Student: Which surface of the target does this antibody Fv cover? The target is a DUF2147 domain-containing protein from Bacteroidota, possibly just one domain of it: MKIAFAFCILFLSLTMHAQESLTGVWNMGQDNTKIKITEGKGIYEGRIASSDNADVKIGNLILKEVKLVDGKWKGKMYAPKKQEWFDAILKVEGKQLLVTVKSGWASQTLKWSKE
The starting heavy and light chains, each numbered sequentially, are: VH: EVQLVESGGGLIQPGGSLRLSCVVSGFFTPRSQYSWIRQAPGKGLEWVSVIYRRLSPQYADSVKGRFTISRDSSQNTLYLQMNSLRAEDTAVYYCARYDSPKAAWGQGTLVTVSS VL: DIQMTQSPSPLSASVGDRVTITCQASQDFYVHVNWYQQKPGKAPKLLIHDTDERGAGVPSRFSGSGSGTDFTFTISSLQPEDIATYYCQQATIDNYTFGGGTKVEIK

This is the structural model for those sequences.
């Protein structure tokens, strides 16, 4: 019973920490465009919070269906020029959010800065 | 599981045209990425073309404007239309399908461009 | 304009040796690299995707690493069935460039 209790505490601590690390405001770099990531019921979404580019629509969904799958944050990222959603893997590394976007054989990692 | 079978190769004179076919058996999905890759005798792999979802097809610079990739979903068939053939187009042509973490390749079809 | 320079080529090694193949991109496009194995008379087979992830059914002796412009493929202990030519590939949405290949031979 005590061993099972300690294991549960450790497991809960790891999941809570990972969830808190994703939320917040992240800067994409280009045009000072900022993405706000929020959580509801274990699912994370990212929306454009601000941009220096007047053609960028505030509130537009950029990340969707982000959830923990097999120890990785997996979801979809929107590519406006392609008008398509692509598979994405997210990883927090310090003050950076690594967003790996997958398009068939192609894979590219974007680095967003924590605000 | 998935099998890809190329056909349509052969001997053709410079300036000629050929159409390669790739029949995809097993599970066919229009969301997969499909490619043509070629290999000149005794040489390395060279990417030729890719078609993926609703995105515009992409081509290597060496074939752009001369080759056209297309597919017929009702026939589970990928095509490569090759026009204005040159001696340097002589190669085994492979079709391939990418479904992470798997990539399936056909056995290839030989195209020889010689006078 | 993307070029992938692969070395060494060729490579001779003994069974049981650790084999290391490198692939260098001419420019950092922030992309990942795939690695393929091609045995004589056969179509290529995907071994490593996304720089360091093994494909389905790929033995654990095969691994990949790297970032930026420098990527490495390693066979931890060369087996006789690993005699093949190995290719790296850099892929963007618009471009899919292979390296020149490394033929691995037994001494």
């Amino acid at each position: 019973m005590k061993i099972a209790f300690a294991f549960c505490i450790l497991f809960l601590s790891l999941t809570m920490h990972a969830q808190e690390s994703l939320t917040g405001v992240w800067n994409m770099g280009q045009d000072n465009t900022k993405i706000k990531i929020t959580e509801g019921k274990g699912i994370y979404e990212g929306r454009i919070a601000s941009s220096d580019n007047a053609d960028v629509k505030i509130g537009n969904l950029i990340l969707k269906e982000v959830k923990l799958v097999d120890g990785k944050w997996k979801g979809k990222m929107y590519a406006p020029k392609k008008q398509e959603w692509f598979d994405a893997i997210l990883k927090v590394e310090g003050k950076q959010l690594l967003v790996t976007v997958k398009s068939g054989w192609a894979s590219q990692t974007l680095k967003w800065s924590k605000e | 599981e998935v099998q890809l079978v190329e056909s349509g190769g052969g001997l053709i004179q410079p300036g000629g045209s050929l159409r390669l076919s790739c029949v995809v058996s097993g599970f066919f999905t229009p969301r997969s990425q499909y490619s043509w890759i070629r290999q000149a005798p005794g040489k390395g792999l060279e990417w030729v073309s890719v078609i993926y979802r609703r995105l515009s097809p992409q081509y290597a610079d060496s074939v752009k404007g001369r080759f056209t990739i297309s597919r017929d979903s009702s026939q589970n068939t990928l095509y490569l239309q090759m026009n204005s053939l040159r001696a340097e187009d002589t190669a085994v042509y492979y079709c391939a399908r990418y479904d992470s973490p798997k990539a399936a390749w056909g056995q290839g079809t030989l195209v020889t461009v010689s006078s | 304009d993307i070029q992938m320079t692969q070395s060494p080529s060729p490579l001779s090694a003994s069974v049981g040796d650790r084999v290391t193949i490198t692939c260098q991109a001419s420019q950092d496009f922030y992309v990942h690299v795939n690695w393929y194995q091609q045995k004589p008379g056969k179509a290529p087979k995907l071994l490593i995707h996304d720089t360091d992830e093994r494909g389905a059914g790929v033995p654990s002796r095969f691994s990949g690493s790297g970032s930026g412009t420098d990527f490495t493929f390693t066979i931890s202990s060369l087996q006789p069935e690993d005699i093949a030519t190995y290719y790296c590939q850099q892929a963007t949405i618009d471009n899919y460039t292979f390296g020149g290949g490394t033929k691995v031979e037994i001494k």

Tutor: It covers several lysine-rich strands and the short loop formed by target G104 and W105. All structures and outcomes here are computed predictions, and real binding may differ.

Student: What does heavy Q33D do?

Tutor: The mutant is expected to be a weaker binder. Heavy Q33 lies against target G104 and W105 and hydrogen-bonds to the W105 backbone. Aspartate yields no reliable pose, perhaps because burying a charge beside that ring is costly.

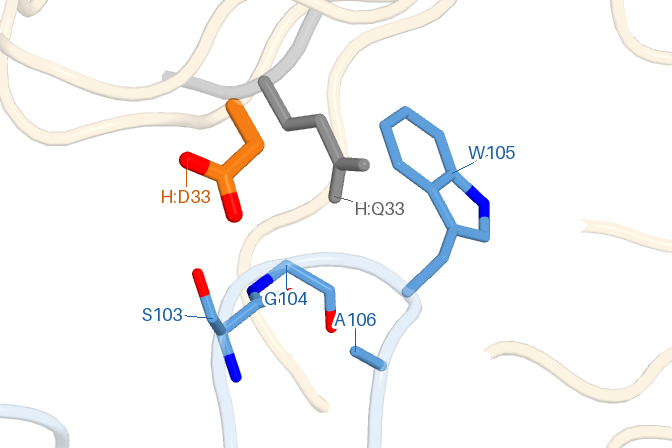
Heavy Q33D beside target G104 and W105, with the old side chain gray, the new one orange and target residues blue. The close-ups each come from a single predicted structure, whose polar contacts are dashed; the text follows the consensus of the predictions, so the two can differ.

Student: And heavy R97Y + light A91F?

Tutor: Expect a weaker binder. Heavy R97 only grazes target W105, while light A91 nestles against W105 and A106. The mutant has no dependable placement. Phenylalanine might crowd the loop, but either substitution could be responsible.

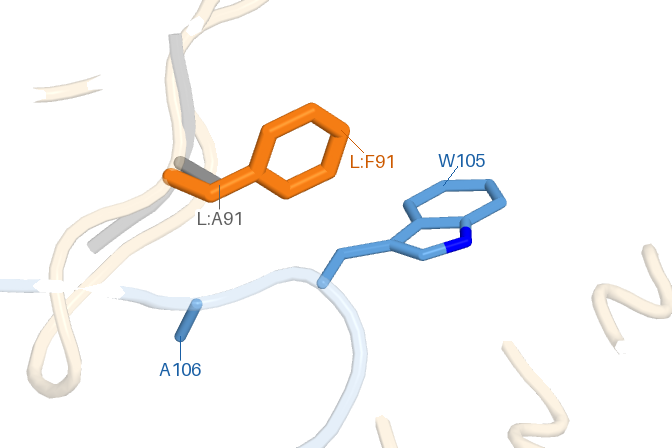
Light A91F with target W105 and A106.

Student: How about heavy Y98K + light Y30V?

Tutor: This pair is also expected to bind more weakly. Heavy Y98 rests on target G104 and W105, and light Y30 pairs its backbone with target T109. The pose becomes uncertain. Trading a ring for a charge could hurt, though the two effects cannot be separated.

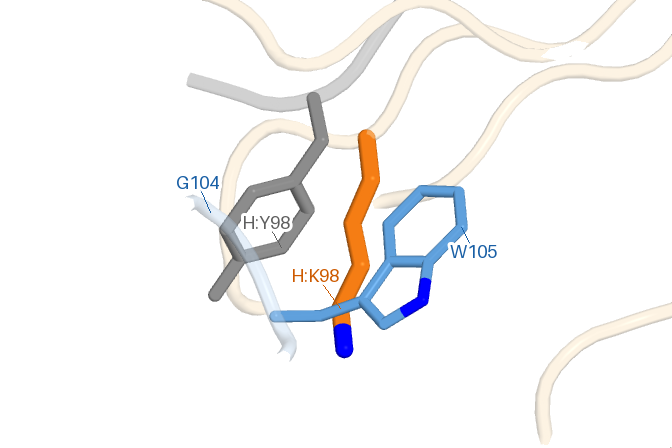
Heavy Y98K with target G104 and W105.

Student: What about heavy R53A?

Tutor: A weaker binder is predicted. The arginine forms a salt bridge with target E84 and a hydrogen bond to the target W85 backbone. Alanine's side chain can do neither, which may explain why no convincing pose emerges.

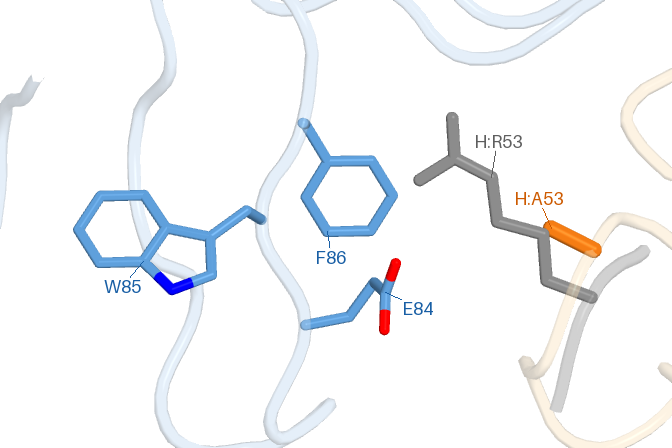
Heavy R53A near target E84, W85 and F86.

Student: And heavy R54P + light Y30L?

Tutor: That is expected to be a weaker binder, again without a trustworthy pose. Proline cannot reproduce heavy R54's salt bridge to target E84 or its bond to the Q83 backbone, and it constrains the loop. Light Y30, paired with target T109, changes too, so the cause stays open.

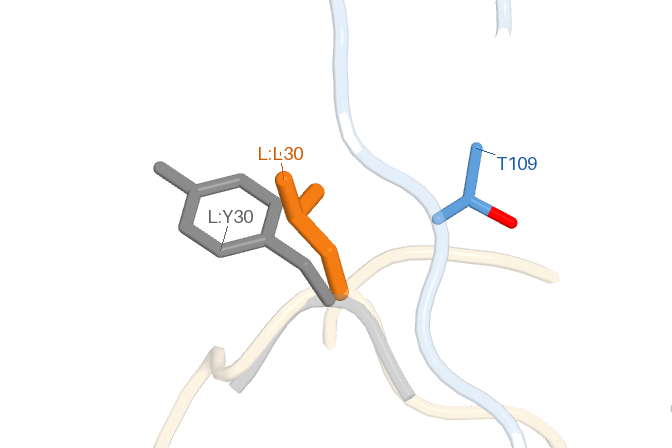
Light Y30L with target T109.

Student: What happens with heavy Q33V?

Tutor: Predicted binding is about the same. Valine still covers target G104 and W105, although the hydrogen bond goes and heavy A96 leaves W105. That bond seems dispensable, so aspartate's trouble is more likely its charge. The starting design remains the current lead.

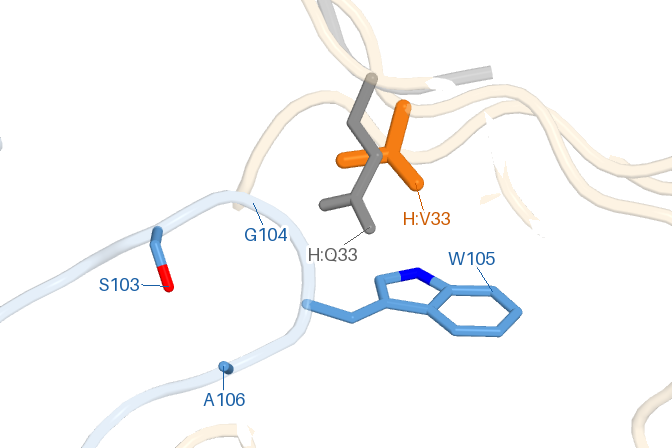
Heavy Q33V beside target G104 and W105.

Student: And light H32L?

Tutor: It is expected to be a far stronger binder, and becomes the current lead. Histidine contacts target S107 and hydrogen-bonds to T109. Leucine keeps a backbone bond to S107 and spreads across target T100, K102 and S107. The threonine methyl and lysine's hydrocarbon stem plausibly suit a nonpolar partner. The surroundings shift too: light Y30 reaches target K111 and light D52 pairs with target K72, while light V31 leaves target Q108 and light D94 loses its bridge to target K82.

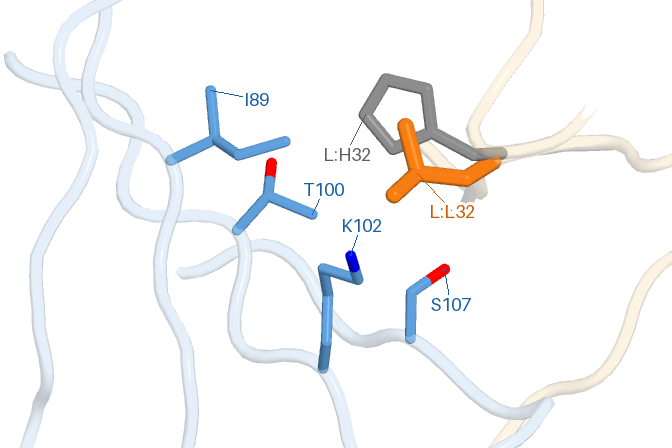
Light H32L near target T100, K102 and S107, with the old binder laid onto the new pose.

Student: Building on that, what does heavy Y98F do?

Tutor: It gives what is expected to be a weaker binder. Without the hydroxyl, the ring keeps target W105 but loses G104, and heavy S35 and A96 also leave W105, though light N34 arrives. The hydroxyl may help seat the ring.

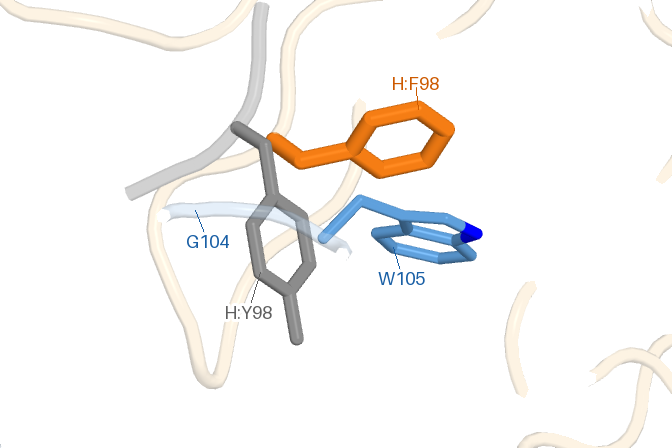
Heavy Y98F with target G104 and W105.

Student: What about heavy Q58Y + heavy S100N?

Tutor: Together they are expected to make a stronger binder, and both join the current lead. Heavy S100 hydrogen-bonds to target K102; the longer asparagine, whose amide both donates and accepts, reaches target D87 as well. Heavy position 58 has no lasting target contact either way. The extra bond is a plausible cause, but neither substitution appears alone.

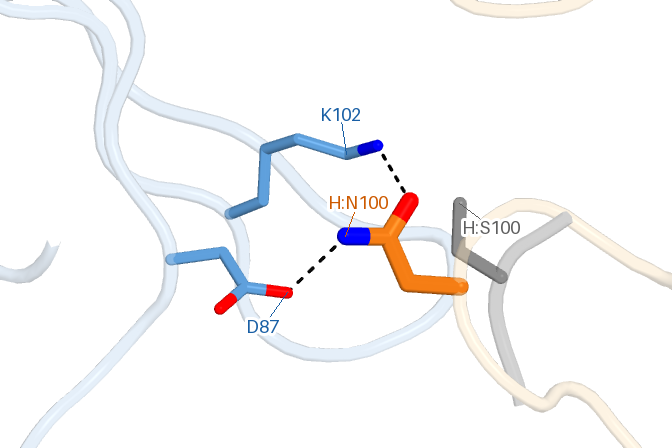
Heavy S100N with target D87 and K102.

Student: And heavy Y98H?

Tutor: The prediction is a weaker binder. Histidine still meets target G104 and W105, but heavy Q33 switches its backbone partner from W105 to G104, and heavy R31 loses a salt bridge to target E84. The smaller ring may let the loop settle less favorably.

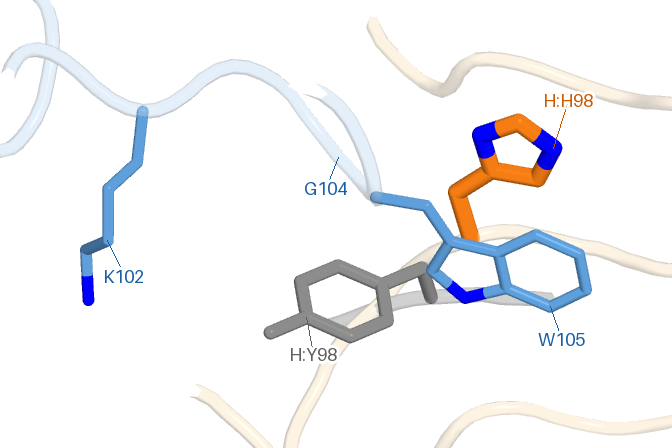
Heavy Y98H near target K102, G104 and W105.

Student: How does light Y96M fare?

Tutor: It is expected to be a far weaker binder. Tyrosine lies against target W105 and A106, whereas methionine keeps only W105. Heavy W47 also loses W105, and heavy N100 its bond to target D87. A rigid, flat ring probably forms a pocket wall that a flexible chain cannot.

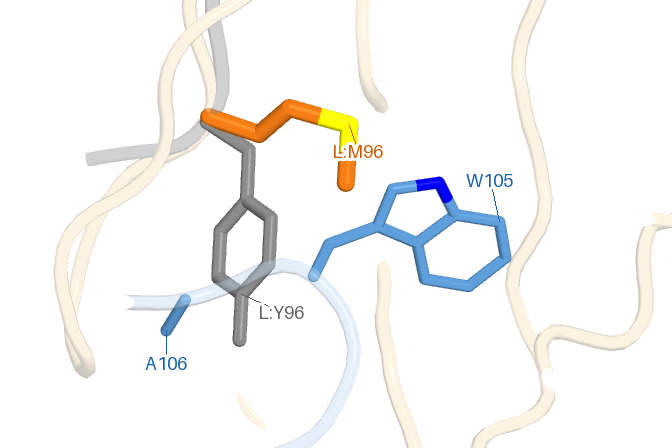
Light Y96M with target W105 and A106.

Student: What about heavy Y98G?

Tutor: Weaker binding is expected. Glycine hardly reaches target G104 and W105, which tyrosine covers, and heavy Q33 redirects its hydrogen bonding to target S103. Removing the ring presumably leaves the loop poorly supported.

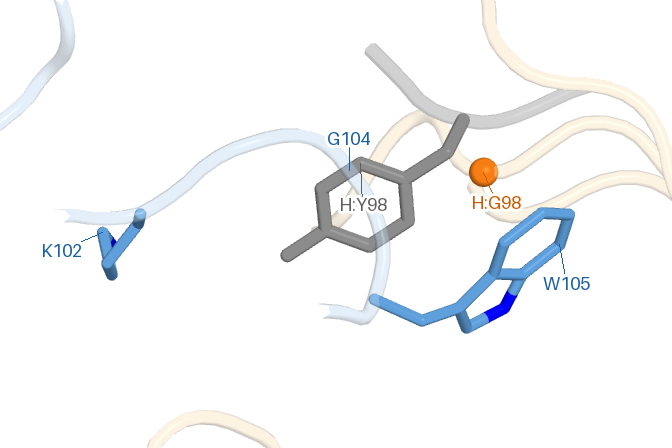
Heavy Y98G near target K102, G104 and W105.

Student: And heavy S35F?

Tutor: This is expected to be a weaker binder. Both side chains touch target W105, but with phenylalanine that tryptophan leaves heavy Q33, W47 and A96 and meets heavy I37 and the heavy chain's own W105. The added bulk seems to displace it.

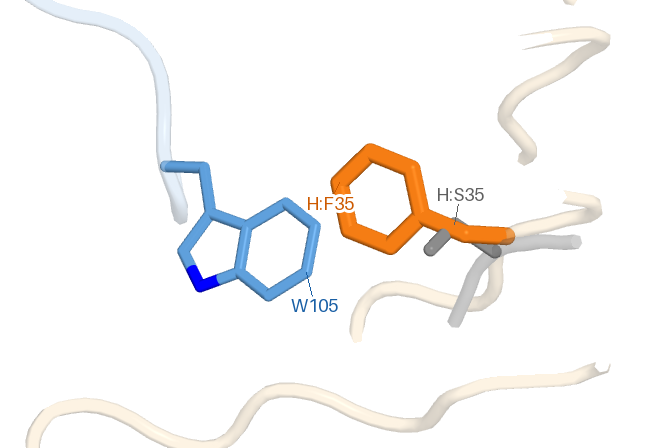
Heavy S35F with target W105.

Student: What does light F29W do?

Tutor: Little change in binding is expected. Phenylalanine only brushes target T109, and tryptophan makes no persistent contact. Light Q89 gains a bond to the target W105 backbone without evident benefit, and the current lead stays.

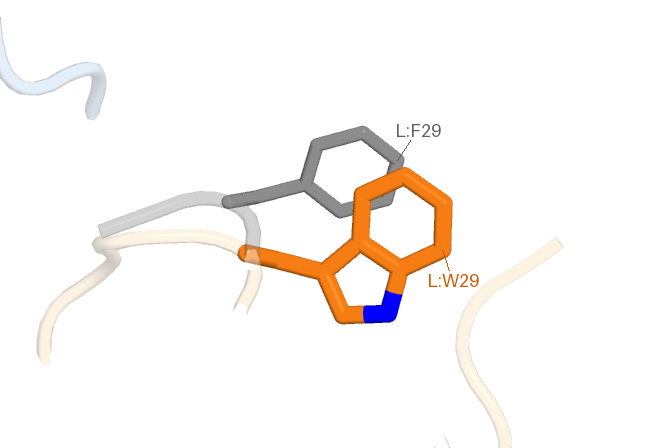
Light F29W, with no target residue close enough to be drawn.

Student: And light Y30V alone?

Tutor: It should be a comparable binder, by the prediction. Tyrosine packs and hydrogen-bonds with target T109 and K111; valine holds neither, and light L32 loses its bond to target S107. The contacts don't explain this tolerance. It points toward heavy Y98K as the problem in the earlier pair, though that pair sits on a different lead.

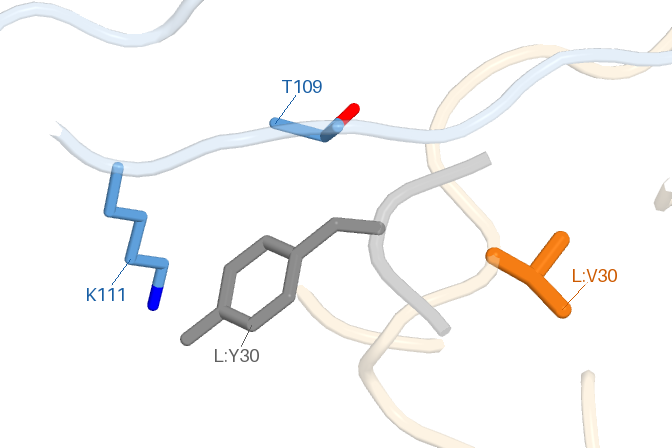
Light Y30V with target T109 and K111.

Student: What about heavy Y98H + light I93F?

Tutor: A far weaker binder is expected. Histidine retains target G104 and W105 while heavy Q33 rearranges again. Light I93 skims target S103 and A106, whereas phenylalanine presses against a broad patch including target K82, F86 and Q108. Since heavy Y98H alone costs less, the bulky ring probably adds harm despite its extra contacts.

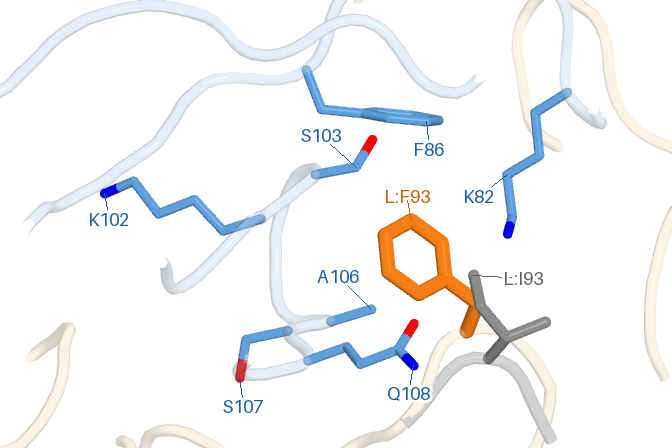
Light I93F among target K82, F86, S103, A106 and Q108.

Student: And heavy R54D + heavy Y98H?

Tutor: That too is expected to be a weaker binder. Heavy R54 is now only loosely beside target K82 and Q83, and aspartate makes a salt bridge with K82. Histidine still touches target G104 and W105, but heavy Q33 loses its packing on both. The new bridge apparently cannot offset the histidine.

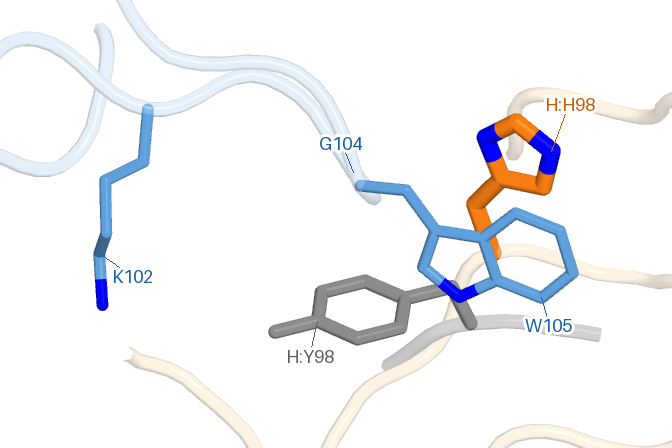
Heavy Y98H, from the pair with heavy R54D, near target K102, G104 and W105.

Student: How about heavy R53Y + light Y30G?

Tutor: Expected binding stays roughly level, so neither is kept. Heavy Y53 loses arginine's bridge to target E84, while light G30 gives up target K111 but still bonds to T109 through its backbone. Given heavy R53A, the arginine may matter less in this lead, or tyrosine or the accompanying glycine may compensate.

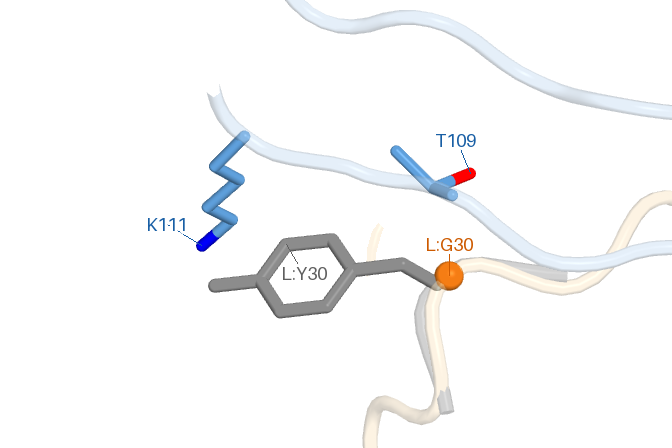
Light Y30G with target T109 and K111.

Student: Which design comes out best overall?

Tutor: The one with light H32L + heavy Q58Y + heavy S100N. It has a confidently predicted interface and is expected to be a far stronger binder than the start: VH: EVQLVESGGGLIQPGGSLRLSCVVSGFFTPRSQYSWIRQAPGKGLEWVSVIYRRLSPYYADSVKGRFTISRDSSQNTLYLQMNSLRAEDTAVYYCARYDNPKAAWGQGTLVTVSS VL: DIQMTQSPSPLSASVGDRVTITCQASQDFYVLVNWYQQKPGKAPKLLIHDTDERGAGVPSRFSGSGSGTDFTFTISSLQPEDIATYYCQQATIDNYTFGGGTKVEIK

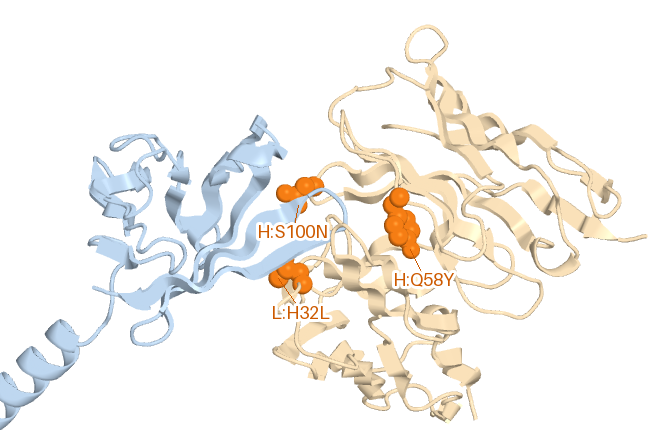
The final complex, with the target pale blue, the binder pale orange and side chains that differ from the start as orange spheres.

Student: So what does this target want from a binder?

Tutor: The predictions favor a fitted pocket around target W105, with tyrosines at heavy 98 and light 96, a small residue at heavy 35, uncharged glutamine or valine at heavy 33, and probably alanine at light 91. They favor nonpolar leucine at light 32 against target T100, K102 and S107, and possibly asparagine at heavy 100 linking target D87 and K102.

Around the rim, light D50 pairs with target K102, light D52 and E53 with target K72, and heavy R31 and R53 with target E84, though the value of each bridge is uncertain. Light 29 and 30 appear forgiving. The predictions argue against replacing either pocket tyrosine, placing aspartate at heavy 33, or adding bulk at heavy 35 and probably light 93, even when that brings more contacts.